Researcher: The target is listed as angiotensin-converting enzyme 2 from Pentapetalae.

Target sequence: MTRQTMICGTAVVLLVHRLIEECLIFNMSKEECMEALSKHANIMPAITSTVWCELEKENKDFFEAYKNTRKEHQTQMVSSSSQKVIPP

Starting minibinder: SLRYFVLEKYEELKNGGDPEEIFKEMLDNIDDDVYEAAGIVQKIYNGELKLSEERRKYLIKMLDALLENADKLTEENVKAIEEFKKVLEAQ

Backbone model:
């Protein structure tokens, strides 16, 4: 393992922090974010989960409101079948 | 910071911003985000960038949380995190 590899591995913490912010904008759950970052950025889900949990601790009011908003959307989707195309 | 960026994009969505265009803008920045993060870490290692005490403590807190879950990480990730934490503590 080279020094370059060690630096890139640690940079993932800063990257994951930024990418979680972006996932939050798109109403993604922690689990959806873990999967997306693993698939698209090769980030270990454990890293994403840990950073997400620390963000929850730092921003409790925001994440409680966020979870309630997501529950509202899931209930509406079951009832109305509203669909938006996310890929092109 | 996280709060600043999230609040800005959340305001754009609330004000009728197109979710698909906002998401595309974020994806267009992902390679830049990777490059920026690696550069910041490298500058910290080289002593070219010294973080404020507040930012340093925040980052160390995040690294400690990762180390509490070390059994779920690769040995290489754990080693890199421990080394980076030592560098931050020495600033």
């Amino acid at each position: 393992m080279t020094r370059q590899t060690m630096i890139c591995g640690t940079a993932v913490v800063l990257l994951v922090h930024r990418l979680i912010e972006e996932c939050l904008i798109f109403n993604m759950s922690k689990e959806e974010c873990m999967e997306a970052l693993s698939k698209h950025a090769n980030i270990m889900p454990a890293i994403t989960s840990t950073v997400w949990c620390e963000l929850e601790k730092e921003n409790k009011d925001f994440f409680e409101a966020y979870k309630n908003t997501r529950k509202e959307h899931q209930t509406q989707m079951v009832s109305s079948s509203s669909q938006k195309v996310i890929p092109p | 910071s996280l709060r600043y960026f999230v609040l800005e994009k959340y305001e754009e969505l609330k004000n009728g911003g197109d979710p698909e265009e906002i998401f595309k803008e974020m994806l267009d920045n992902i390679d830049d985000d990777v490059y920026e993060a690696a550069g910041i870490v490298q500058k910290i290692y080289n002593g070219e960038l010294k973080l404020s005490e507040e930012r340093r403590k925040y980052l160390i807190k995040m690294l400690d949380a990762l180390l509490e879950n070390a059994d779920k990480l690769t040995e290489e990730n754990v080693k890199a995190i421990e080394e980076f934490k030592k560098v931050l503590e020495a600033q």

Modeller: All structures and binding outcomes here are computed predictions, not assay measurements.

Researcher: Should the binder's L2M, F23K mutant bind worse than the starting design?

Modeller: No, it should bind about equally, so the start remains the running best. In helix 1, M2 reaches target R18, whereas L2 has no steady partner. In helix 2, K23 gives up phenylalanine's packing against target F26 and only grazes target M28. The gain and loss may offset each other.

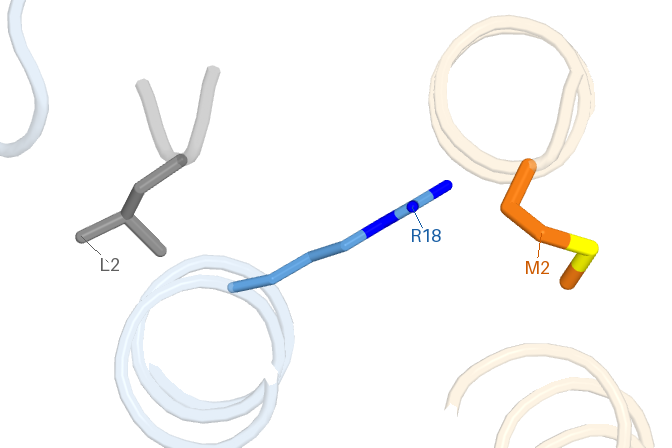
L2M beside target R18, with the old binder overlaid on the new pose, the old side chain gray, the new orange and target residues blue. Dashes in these pictures mark polar contacts in a single prediction; some don't hold up in repeat predictions, and the text doesn't count them.

Researcher: Might E76F with I81N be expected to bind more poorly?

Modeller: Yes, poorer binding is expected. In helix 4, E76 rests against target M1 and I81 brushes target T10. The mutant has no reliable pose, so its contacts cannot explain the decline, though asparagine generally suits helices poorly.

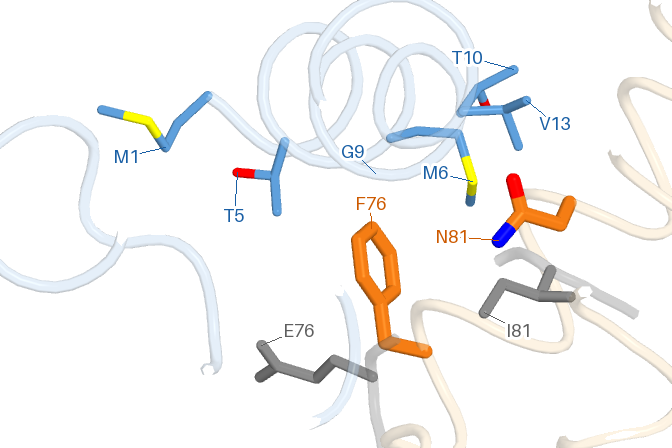
E76F and I81N with target M1, M6, T10 and V13.

Researcher: Is F23K with K61R predicted to bind worse?

Modeller: No, about equally. K23 lies against target F26, as phenylalanine does. In helix 3, R61 keeps lysine's salt bridge to target E58 and adds packing there, suggesting that either positive side chain serves.

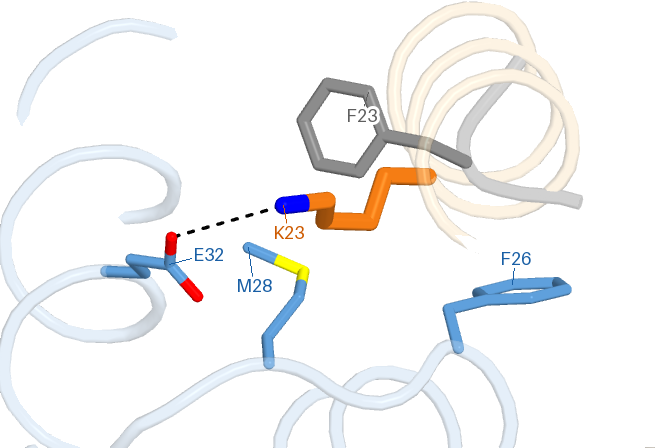
F23K near target F26, M28 and E32, with the old binder overlaid on the new pose.

Researcher: Does V34D with V41M bind more tightly in the predictions?

Modeller: No, predicted binding is weaker. In helix 2, V34 sits against target L15, and V41 against target I7, T10 and A11. The mutant cannot be placed confidently. A charge on this largely nonpolar surface may be costly, or methionine may crowd it.

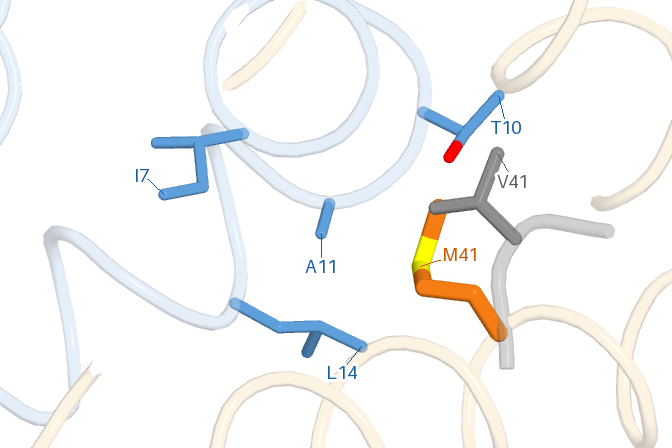
V41M with target I7, T10, A11 and L14.

Researcher: Should I22V with F23K bind worse than the running best?

Modeller: No, it should be about the same. In helix 2, V22 settles against target F26, which I22 only skims. K23 retains the contact with target F26 and adds target M28, plausibly through its hydrocarbon stem.

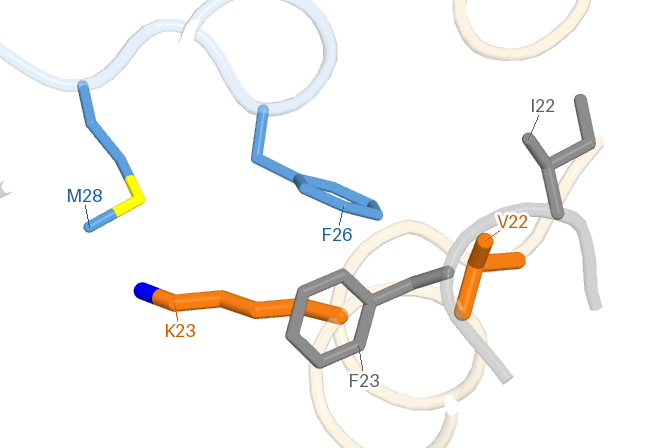
I22V and F23K with target F26 and M28.

Researcher: Might V6M with L13V bind more poorly?

Modeller: No, similar binding is expected. In helix 1, M6 trades light contact with target E21 and I25 for packing against target F62. The shorter V13 hardly reaches target I25, leucine's partner, and binder D33 loses its salt bridge to target R18. These changes may balance out.

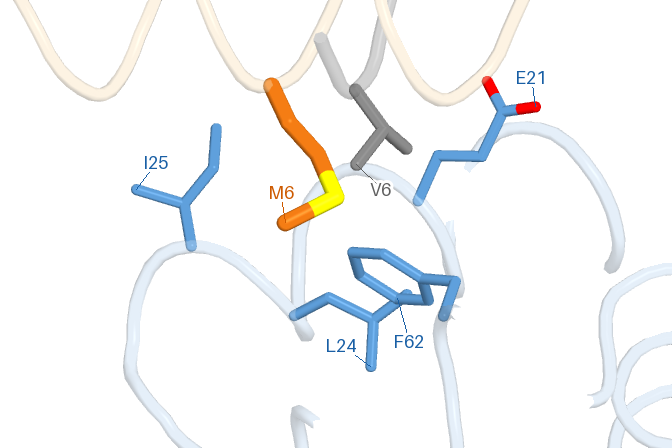
V6M with target E21, L24, I25 and F62.

Researcher: Is L2M with V6T predicted to bind worse?

Modeller: No, about equally, so the start stays the running best. Position 2 goes from no stable contact to grazing target E21, and T6 sits more closely against target I25 than valine does. These small adjustments seem to matter little.

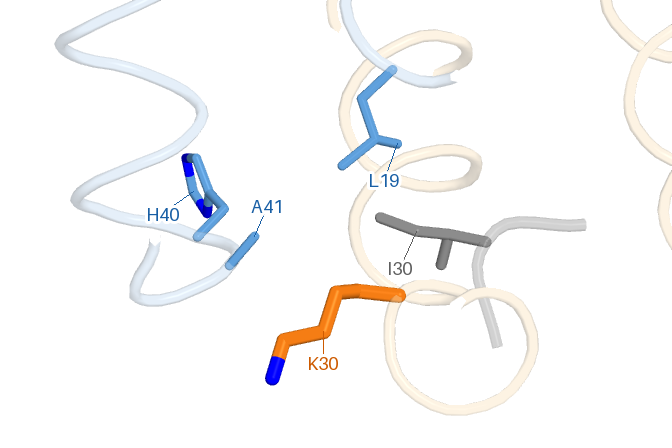
I30K with target L19, H40 and A41.

Researcher: And, coming before that pair in the order of mutants, does I30K with E76M bind more tightly in the predictions?

Modeller: No, predicted binding is weaker. I30 in helix 2 rests on target L19, and E76 on target M1, but the mutant yields no dependable pose. Placing lysine's charge against leucine is a plausible cost, though E76M could contribute. L2M with V6T, which follows it, introduces no charge and alters only lightly engaged positions, which may be why it is tolerated.

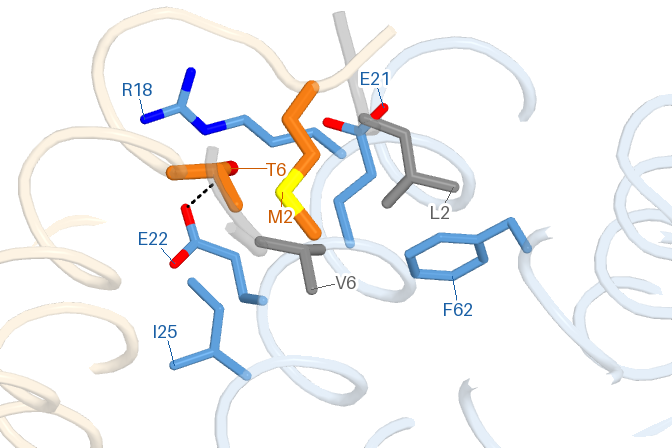
L2M and V6T near target R18, E21 and I25, with the old binder overlaid on the new pose.

Researcher: Should V34Y with K79E bind worse than the running best?

Modeller: No, it should bind better, and both substitutions carry forward. Y34 keeps valine's contact with target L15, extends over target C8 and A11, and hydrogen-bonds to that cysteine's backbone. In helix 4, E79 meets target M1, whereas K79 only brushes target M6. Either substitution could supply the gain.

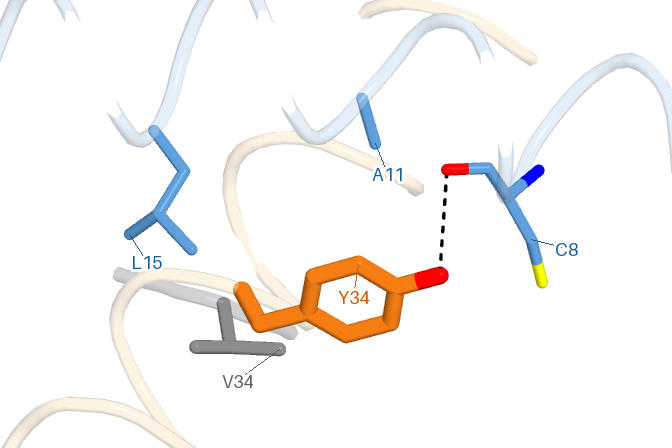
V34Y with target C8, A11 and L15.

Researcher: Might L27E with L66I bind more poorly?

Modeller: Yes, poorer binding is expected. L27 in helix 2 leans on target H40, and L66 in helix 3 fits among target V13, I47 and T50. The mutant's placement is uncertain. Glutamate may sacrifice nonpolar packing, or isoleucine's branching near the backbone may spoil the fit.

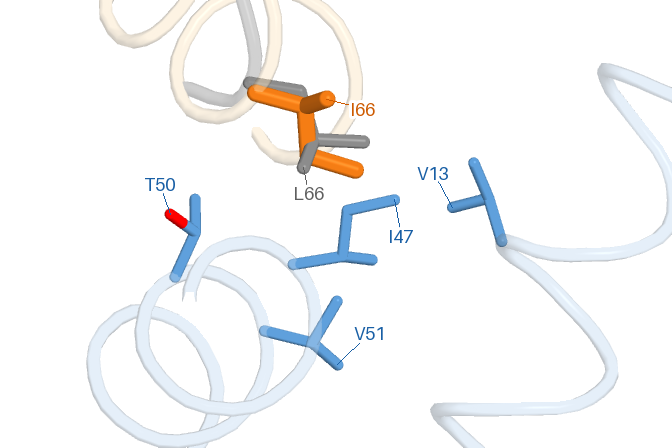
L66I with target V13, I47, T50 and V51.

Researcher: Is L27Y with L66M predicted to bind worse?

Modeller: Yes, worse. The same leucines are replaced, and no trustworthy pose shows what becomes of their contacts. The patch around target I47 may prefer leucine's shape to isoleucine's or methionine's, but position 27 changes in both mutants too.

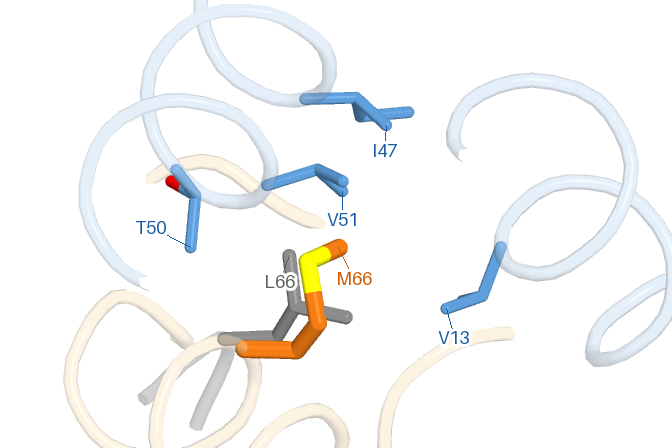
L66M with target V13, I47, T50 and V51.

Researcher: Does V6A with Y34L bind more tightly in the predictions?

Modeller: No, predicted binding is essentially unchanged, and neither is kept. A6 loosens valine's contact with target E22 and I25. L34 still covers target A11 and L15 but loses the packing and hydrogen bond at target C8, suggesting that this bond is dispensable.

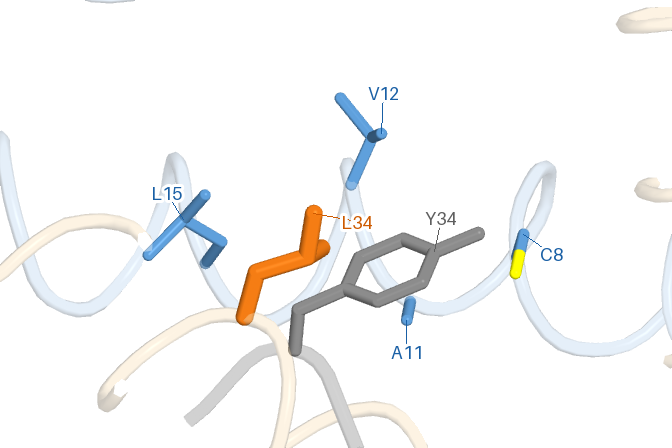
Y34L with target C8, A11, V12 and L15.

Researcher: Should V6A with Q42E bind worse than the running best?

Modeller: No, it should bind better, and both carry forward. A6 again only skims target E22 and I25, while E42 in helix 2 lies against target I7, as glutamine does. Binder F23 gains contact with target C23, but binder D33 loses its salt bridge to target R18. The contacts do not clearly explain the improvement.

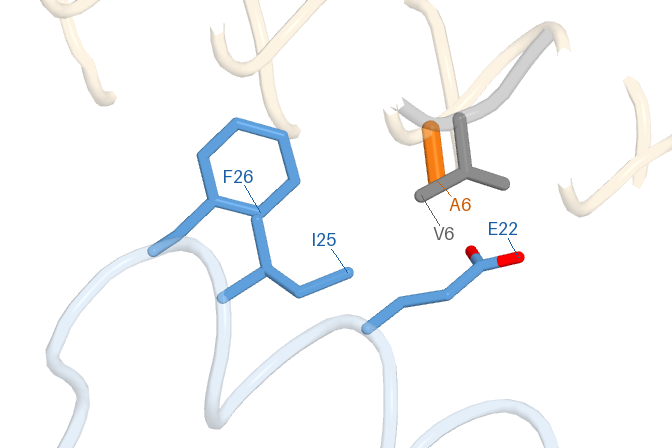
V6A with target E22, I25 and F26.

Researcher: Might A37L with E79R bind more poorly?

Modeller: Yes, poorer binding is expected. In helix 2, A37 nestles against target A11, L14 and L15. L37 exchanges target A11 for target R18, and binder I40 loses target L14, so the extra bulk may disturb the fit. R79 still touches target M1, but its reversed charge could also matter.

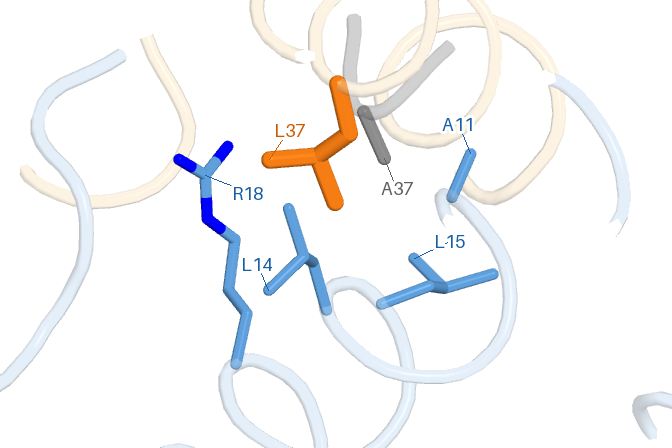
A37L with target A11, L14, L15 and R18.

Researcher: Is L2P with F23K predicted to bind worse?

Modeller: Yes, far worse. In the running best, F23 contacts target C23, F26, M28 and A36, of which K23 retains only M28. Neither L2 nor P2 has a steady partner, though proline might perturb helix 1. F23K is tolerated in earlier mutants, so the proline or the changed background may be responsible.

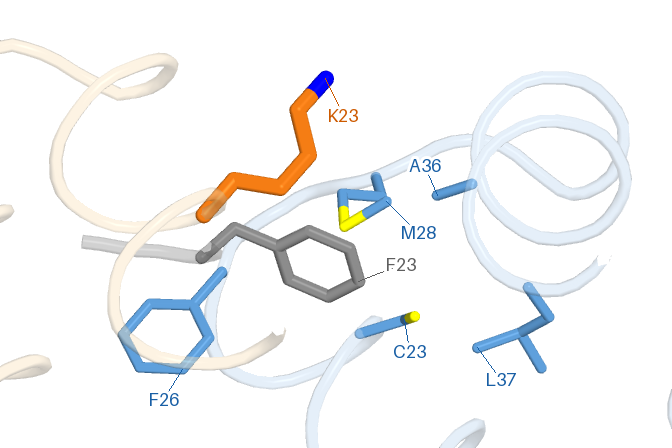
F23K with target C23, F26, M28 and A36.

Researcher: Does F23K with L27Y bind more tightly in the predictions?

Modeller: Yes, tighter binding is predicted, and both are kept. Of phenylalanine's partners, K23 retains only target F26, but Y27 keeps leucine's contact with target H40 and adds target A36. Binder I30 also reaches target H40, and binder D33 regains its salt bridge to target R18. Tyrosine may cover surface that phenylalanine vacates, though neither substitution is isolated.

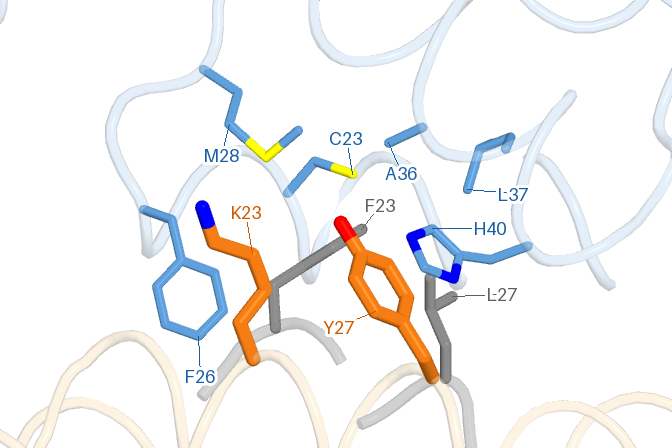
F23K and L27Y with target F26, M28, A36 and H40.

Researcher: Which design is best overall?

Modeller: The one carrying V6A, F23K, L27Y, V34Y, Q42E and K79E. It is predicted to bind far better than the start, with a confidently modelled interface.

Final sequence: SLRYFALEKYEELKNGGDPEEIKKEMYDNIDDDYYEAAGIVEKIYNGELKLSEERRKYLIKMLDALLENADKLTEENVEAIEEFKKVLEAQ

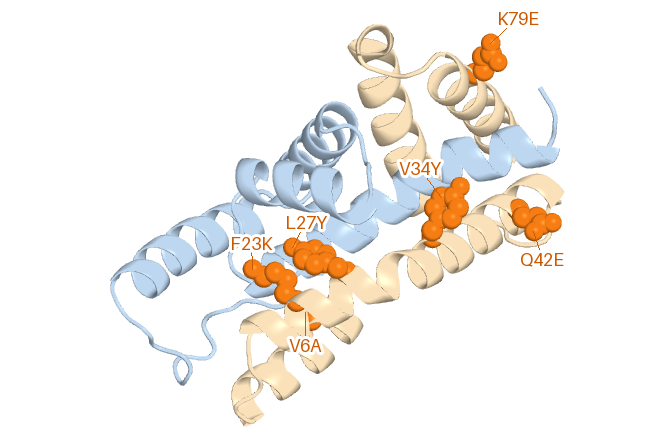
The final complex, with the target pale blue, the binder pale orange and side chains that differ from the start as orange spheres.

Researcher: What does this target want from a binder?

Modeller: The predictions favor a largely nonpolar face on helix 2: I30 against target L19, a small A37 against target A11 and L14, and V41 against target I7 and T10. Tyrosine or leucine at binder position 34 covers target A11 and L15. Y27 against target A36 and H40 is favored alongside K23, which touches target F26.

On helix 3, they favor keeping L66 among target V13, I47 and T50, and accept lysine or arginine at position 61 opposite target E58. Binder position 6 tolerates several side chains, and glutamates at 42 and 79 each belong to an improved pair.

They disfavor mutants with charge at binder positions 27, 30 or 34, more bulk at 37 or 41, replacements for L66, nonpolar residues at 76, or proline at 2. Because the substitutions come in pairs, each of these preferences remains an inference.